Client: My target is a polymerase beta nucleotidyltransferase domain-containing protein from uncultured Candidatus Thioglobus sp., possibly just one domain: MRISPEMRQYFKSACQNVEDKAFLFGSRANDSKRGGDIDVFILSNKHYDSDTVRTIRAKFMQKFGWQKLDLINWTFDEKNTFKDLVMDEAIEL

The starting nanobody is: QVQLVETGGGLVQAGGSLRLSCVASGGTSSIDVMGWFRQAPGKERDFVAGISTRGGSTYYQDSVKGRFTISRDNAKNTVYLQMNSLKPEDTAVYYCKADVLSGEYGGLIEEVWGRGTLVTVSS

Folding the sequences together gives this model.
């Protein structure tokens, strides 16, 4: 897993509810790949509204600078082909 | 879909000022962040300044803080970079960039770049 402890803690604290879980996926989750985009998803019981997700992005950029951040929110139970694909490689933060 | 057009580059003496404009068109409601990067001859493209479309938060490279100001006109989908107290080391091609939210998954970023505008600061 190739993100700083500070970034890891940021995404954990960005979860809106205690049961929510944050995951890293993509090139940063795979130590054999070079750097690149930060790819995170958060699982929750209900979808966050778009204002919440955009706020998490804005605060991330204030703290860590402008970096390409893919940030997705899914519910625990939702069916999604892309979710299924990335879950095999994802690392819980 | 999103397109970016820069204007305002040119030649200026050290200590002078320039204002760059970047007009966004196309699916502009999906733009999350806009801003400026620059590339000096022989160097990599470096971050200069950015502004979030939500809340208007601004971000600056340390070397330009206090001299450059980024702002946004929401009605015109235009981002400005006011560059004051210019130095020869500010000479570069300045590129507008937008991070665009894309896809049905609601969180992937597509990077969009303008073609750039040349700023030359003479001593």

Where does it sit?

Consultant: It covers a target helix bearing R54, R57, M61 and Q62, the loop around W66, the following strand, and N80 and F82. Numbering is sequential along each chain, not an antibody scheme. All structures and binding outcomes here are computed rather than measured.

Client: Take S102→G with G107→S, in CDR3. S102 has no stable contact, while G107's backbone hydrogen-bonds to target R57 and L71. Would this variant be a poorer binder?

Consultant: Yes, it is predicted to be poorer, with no reliable placement on the target. A side chain at 107 may hinder the close backbone pairing, though the new glycine could also loosen the loop.

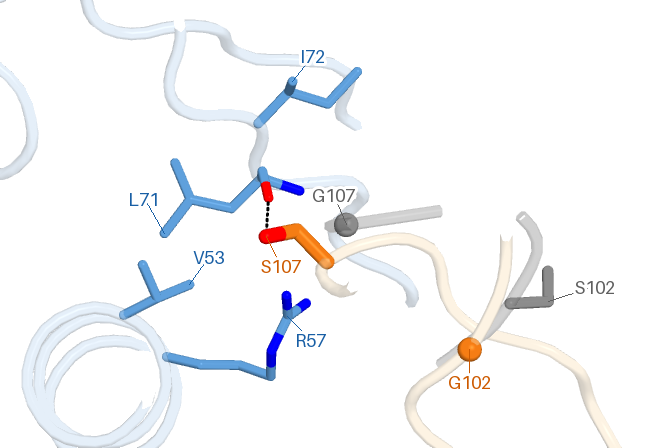
G107→S and S102→G near target R57 and L71, with old side chains gray, new ones orange and target residues blue. Only one of the repeated predictions is pictured each time, with dashes for its possible hydrogen bonds; some don't hold up in repeat predictions, and the text doesn't count them.

Client: Binder K97 rests against target W66, and binder Y105 against target N80 and F82. Is K97→W with Y105→W expected to enhance or reduce affinity?

Consultant: To reduce it greatly. No convincing complex emerges, perhaps because one or both bulky indoles lack room.

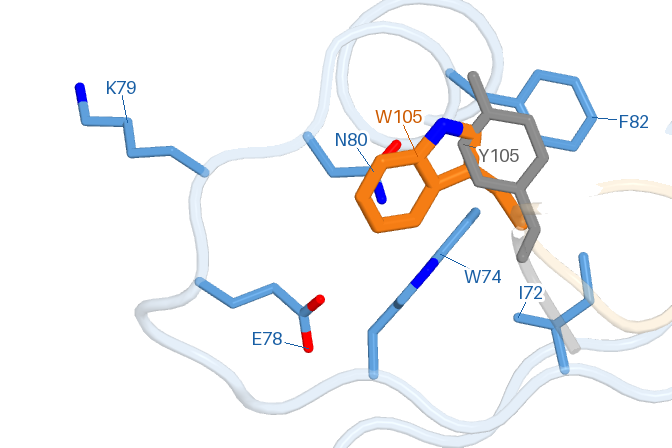
Y105→W, overlaid on the starting pose, near target W74, N80 and F82.

Client: Binder R54 forms a salt bridge with target D51 but lies against the target's own positive R54. Is R54→L, with G107→S at the backbone pairing, a gain or a loss?

Consultant: A large predicted loss, with no dependable pose. Serine may again disturb the pairing, and leucine cannot form the salt bridge, but their shares are unclear.

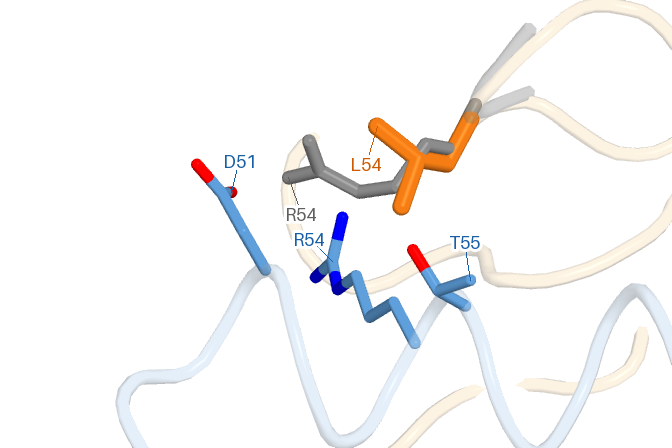
R54→L, overlaid on the starting pose, near target D51, R54 and T55.

Client: Binder S30 grazes target R54, and binder E104 has no regular partner. My claim is that S30→R with E104→P beats the best design so far. Agree or disagree?

Consultant: Disagree; predicted binding is about equal, so neither is kept. Binder Y105 gains a hydrogen bond to target E78, but neither new residue makes lasting contact, suggesting peripheral positions.

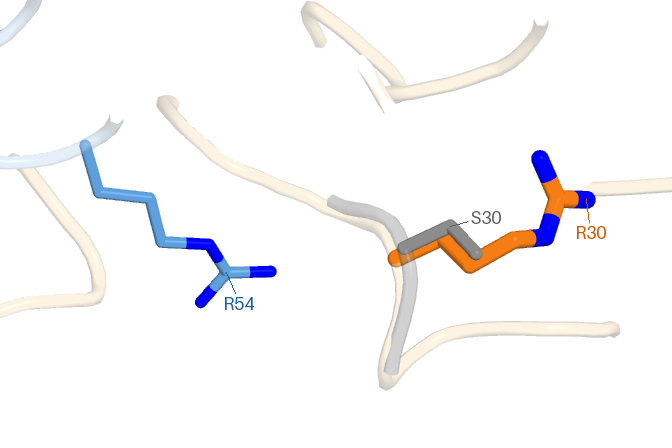
S30→R near target R54.

Client: Binder G50, in CDR2, brushes target W66, which binder K97 also contacts. With G50→M and K97→M, does the nanobody become less sticky?

Consultant: Yes, far less in the prediction, and its placement is uncertain. Methionine at 50 may occupy space the tryptophan needs, or the lysine's packing may be missed.

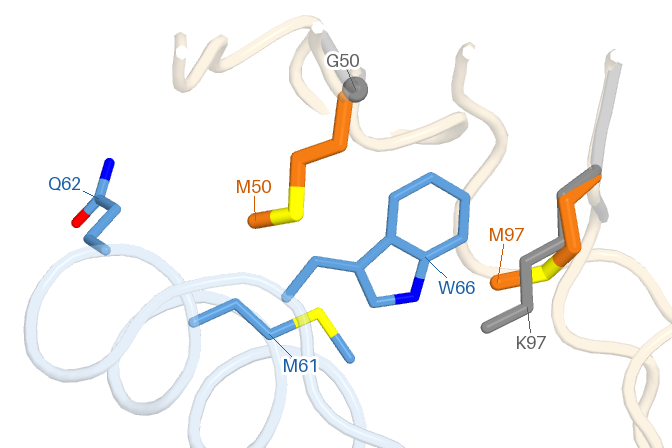
G50→M and K97→M, overlaid on the starting pose, near target M61, Q62 and W66.

Client: Suppose S29→D and Y105→M were present. S29 only skims target R54, while Y105 lies on target N80 and F82. Would binding be poorer?

Consultant: No, it is modelled as about the same, and the starting design stays. M105 packs against target H47 instead, and binder R54 loses its packing on target D51. A flexible methionine apparently can find another resting place.

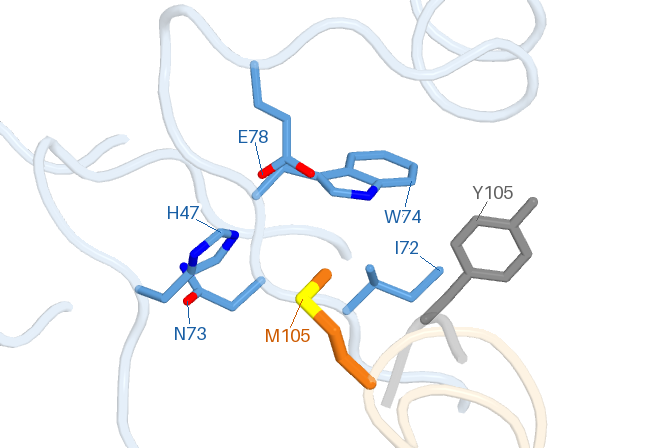
Y105→M near target H47, I72 and W74, with the old binder overlaid on the new pose.

Client: Binder L108 nestles against target D70, I72 and F82, sharing F82 with binder Y105. Should Y105→P with L108→P enhance or reduce affinity?

Consultant: It is expected to reduce it sharply, leaving no credible pose. Proline restricts the backbone and lacks an amide hydrogen, so these substitutions may distort CDR3 where it meets the target strand.

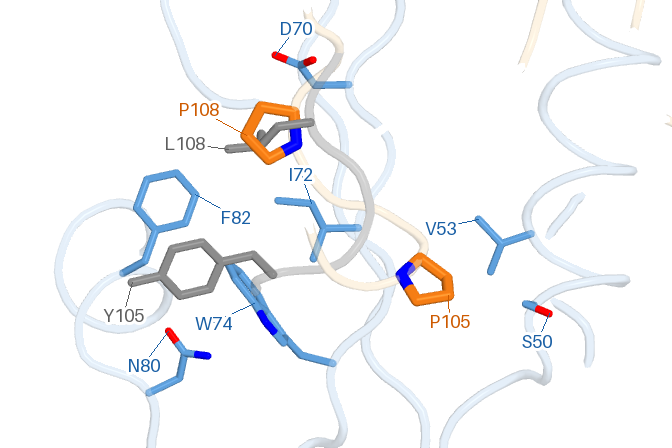
Y105→P and L108→P, overlaid on the starting pose, near target D70, I72, N80 and F82.

Client: Binder S52 lightly touches target A58, and binder G107 bonds to target R57 and L71. Is S52→F with G107→S a gain or a loss?

Consultant: A predicted loss, without a settled pose. Every variant carrying G107→S has fared worse, which suggests glycine matters there, although that substitution never appears alone.

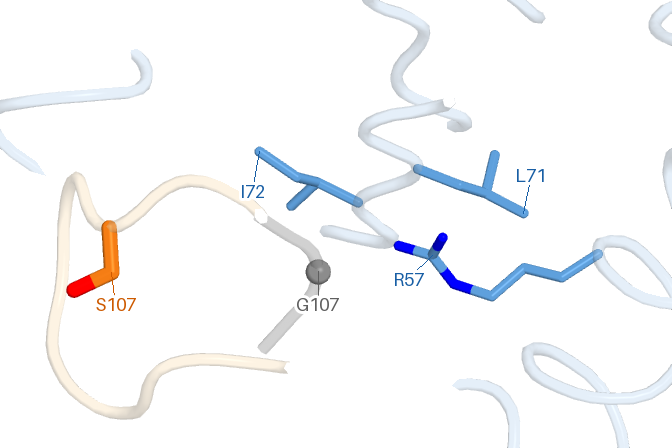
G107→S, overlaid on the starting pose, near target R57, L71 and I72.

Client: S30→D with L108→D changes a glancing contact with target R54 and the packing on target D70, I72 and F82. I claim it binds better. Agree?

Consultant: Disagree; it is predicted to bind far worse and cannot be placed reliably. Aspartate at 108 would remove a hydrophobic contact and put negative charge beside target D70, a plausible cause.

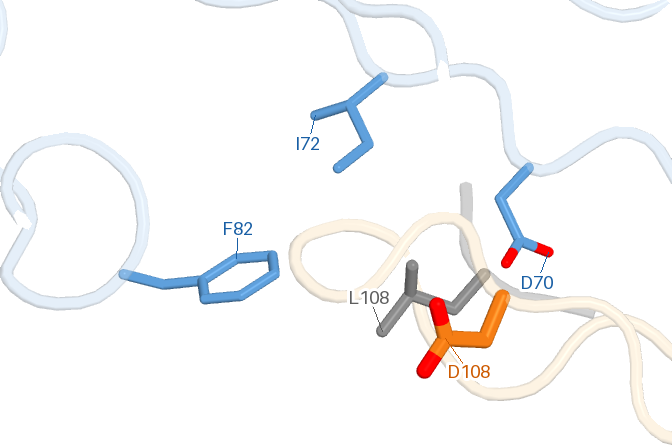
L108→D near target D70, I72 and F82.

Client: Binder D32 just reaches target R54 and R57, while binder D99 packs against and hydrogen-bonds to target W66. Does D32→W with D99→L make it less sticky?

Consultant: Yes, much less, as modelled, with no clear docking position. Removing two acids near the target's arginines may weaken attraction, and leucine's side chain cannot hydrogen-bond.

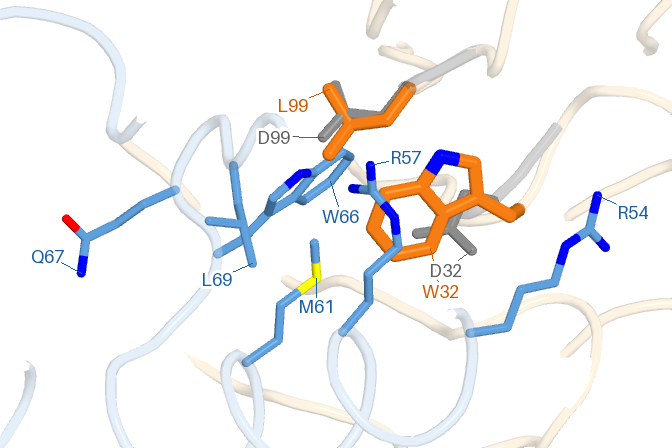
D32→W and D99→L, overlaid on the starting pose, near target R54, R57 and W66.

Client: Binder L101 leans on target R54 and R57, and binder L108 on target D70, I72 and F82. With L101→D and L108→N, would the binder be poorer?

Consultant: Yes, far poorer by prediction, with no trustworthy pose. Aspartate beside arginines sounds attractive, but any charge benefit seems insufficient to replace the leucines' nonpolar packing.

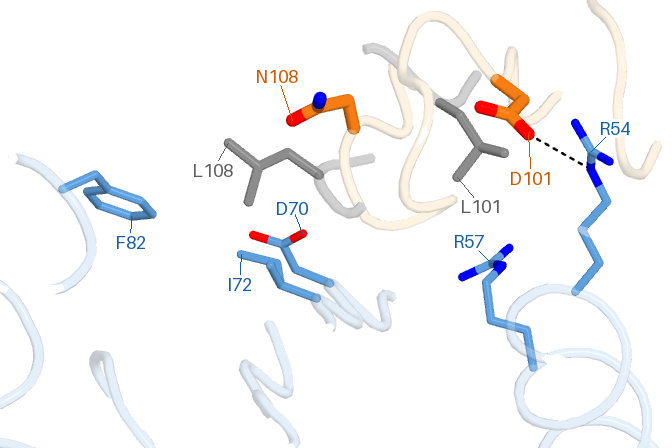
L101→D and L108→N near target R54, R57, D70, I72 and F82.

Client: In CDR1, V33 presses on target W66 and G35 grazes it. Is V33→M with G35→L expected to be enhancing or reducing?

Consultant: Expected to be strongly reducing, and the complex is poorly defined. Both substitutions add bulk, probably crowding the hollow that receives the tryptophan.

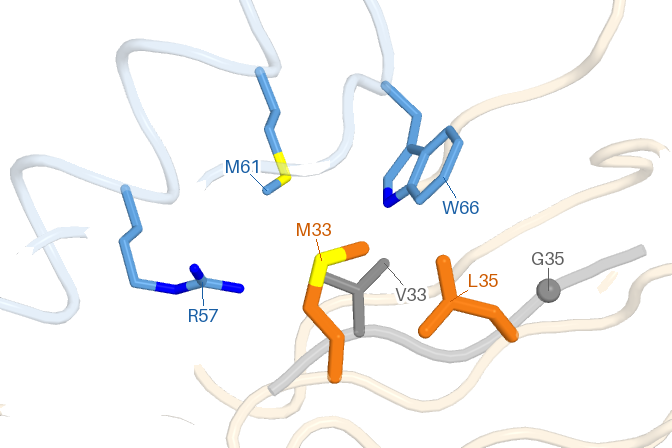
V33→M and G35→L near target R57, M61 and W66.

Client: What about L101→W with Y105→M? The leucine contacts target R54 and R57, the tyrosine target N80 and F82. Gain or loss?

Consultant: A predicted loss. W101 keeps both arginine contacts and adds target V53, but M105 only brushes target W74, E78 and N80, and binder G107 loses its backbone bond to target L71. Since Y105→M is tolerated in another variant, the tryptophan may be pushing the loop out of register.

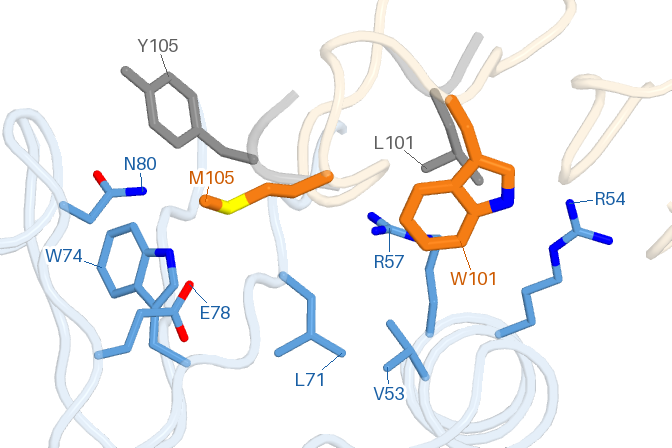
L101→W and Y105→M near target V53, R54, R57, L71 and W74.

Client: Binder M34 scarcely meets target W66, and binder E104 has no consistent contact. I claim M34→R with E104→R is a better binder. Agree?

Consultant: Disagree; computed binding is far worse, with no reliable pose. The contacts do not explain this. Position 34 usually points into a nanobody's core, so a charge there may disrupt the fold.

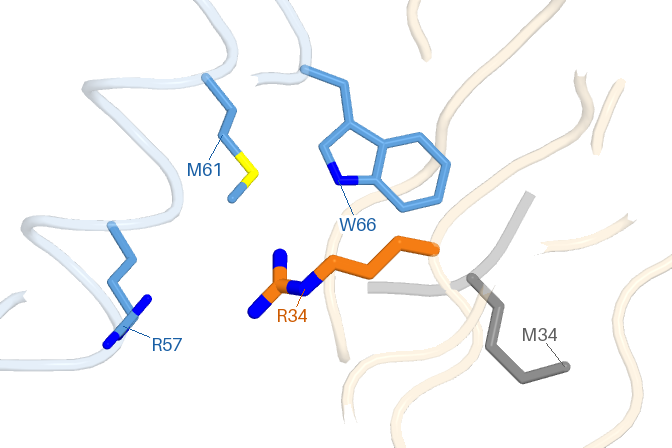
M34→R, overlaid on the starting pose, near target R57, M61 and W66.

Client: Binder S57, in CDR2, touches and hydrogen-bonds to target Q62, as binder D99 does with target W66. Does S57→R with D99→Q make it less sticky?

Consultant: No, it is predicted to be stickier, and becomes the best design so far. Binder R57 keeps the bond to target Q62 and lies along target A58 and K59, despite the lysine's like charge. Q99 still packs against target W66, but now hydrogen-bonds to target R57 and the backbone of target Q67. Binder R54 loses its packing on target D51. Glutamine's longer reach and ability to both donate and accept hydrogen bonds may help, as may arginine's broader packing; the credit cannot be divided.

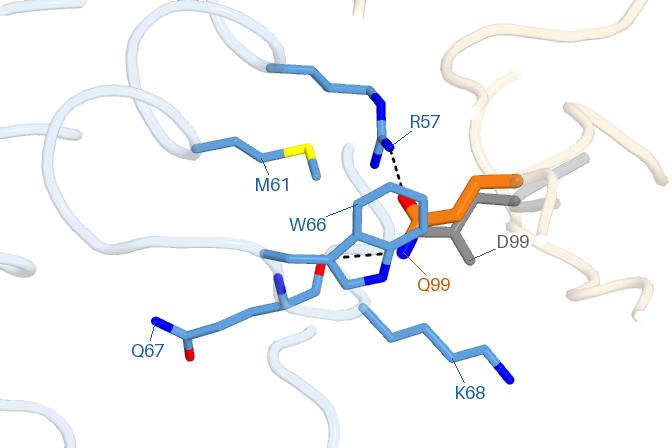
D99→Q near target R57, W66 and Q67.

Client: Suppose that design also carried R54→G and Y59→F. Binder R54 bridges to target D51 beside target R54. Y59 lies on target M61 and Q62 and hydrogen-bonds to the backbone of target A58. Would it bind more poorly?

Consultant: No, it is predicted to bind better, and both substitutions carry forward. G54 makes no lasting contact, while F59 keeps its packing and adds target W66. Binder T58 gains a backbone hydrogen bond to target Q62, binder Y105 reaches target W74, and binder L101 stops packing against target R54. Relief of charge repulsion, a better-seated nonpolar ring, or both may outweigh the lost polar bonds.

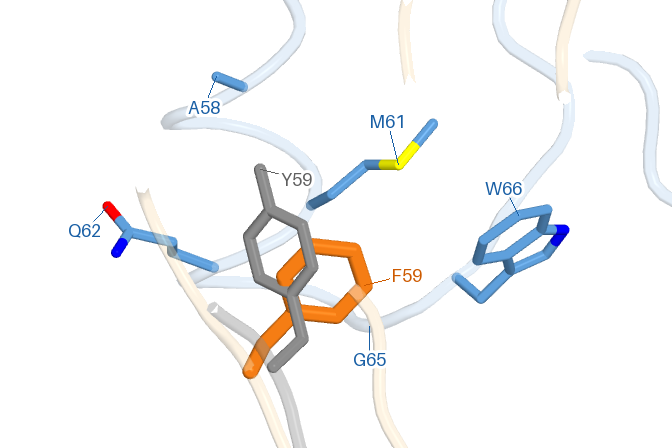
Y59→F near target A58, M61, Q62 and W66.

Client: In this new best design so far, S29 skims target R54 and F59 contacts target M61, Q62 and W66. Should S29→Y with F59→N enhance or reduce affinity?

Consultant: It is expected to reduce it greatly, with no convincing pose. Small, polar asparagine probably cannot replace a ring against methionine and tryptophan, though the added tyrosine may contribute.

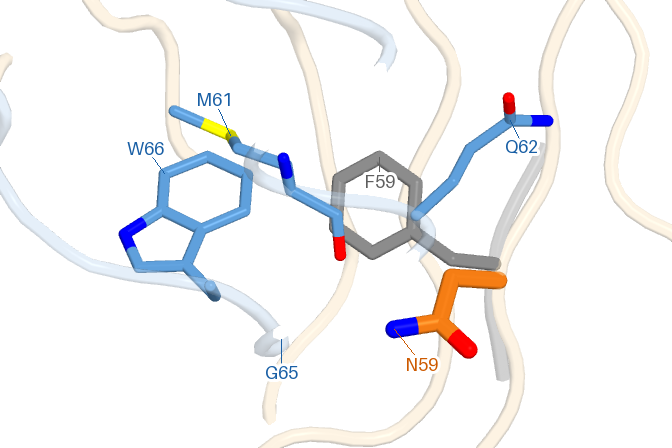
F59→N, overlaid on the earlier design's pose, near target M61, Q62 and W66.

Client: Binder D32 now forms salt bridges with target R54 and R57. Binder Y105 lies against target W74, N80 and F82, hydrogen-bonding to N80. Is D32→N with Y105→W a gain or a loss?

Consultant: A large predicted loss, with uncertain placement. Neutral asparagine gives up the salt bridges, and tryptophan may fit poorly where tyrosine sits. Either could be responsible.

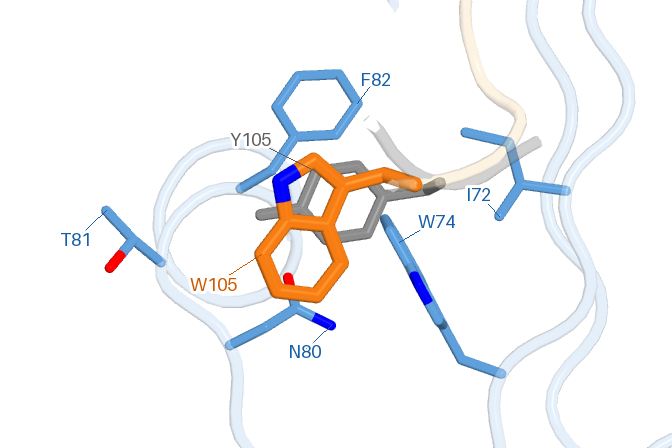
Y105→W, overlaid on the earlier design's pose, near target W74, N80 and F82.

Client: Which design is best overall?

Consultant: The one carrying R54→G, S57→R, Y59→F and D99→Q. It is predicted to bind far better than the start, with moderate confidence in its interface. Its sequence is: QVQLVETGGGLVQAGGSLRLSCVASGGTSSIDVMGWFRQAPGKERDFVAGISTGGGRTFYQDSVKGRFTISRDNAKNTVYLQMNSLKPEDTAVYYCKAQVLSGEYGGLIEEVWGRGTLVTVSS

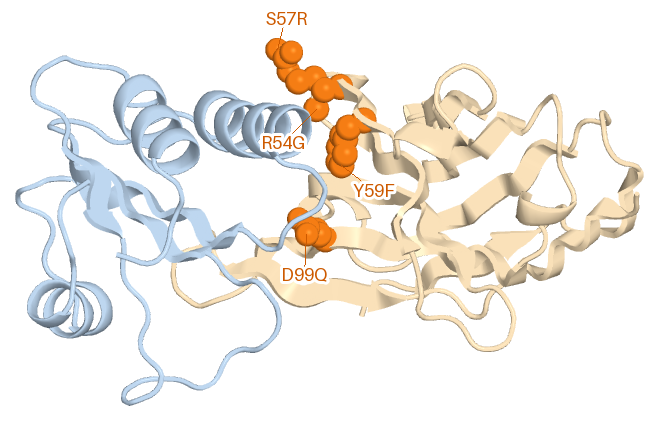
The final complex, with the target pale blue, the binder pale orange and side chains that differ from the start as orange spheres.

Client: What does this target want from a binder?

Consultant: The predictions favor a snug pocket for target W66, lined by binder V33, F37, F47, F59, K97 and Q99, with glycines at 35 and 50 apparently leaving room. They favor CDR3 lying along the target strand, with backbone bonds from binder G107 and I109 and a hydrophobic L108. Elsewhere on the binder, they favor an acid at 32 facing the target's arginines, glycine at 54, a long side chain at 57, a nonpolar ring at 59, a hydrogen-bonding amide at 99 and tyrosine at 105, where methionine can be tolerated.

They disfavor added bulk around the pocket, tryptophan at 101 or 105, a side chain at 107, proline or polar residues at 108, and charge at 34. Because the substitutions come in pairs, each single-position preference remains an inference.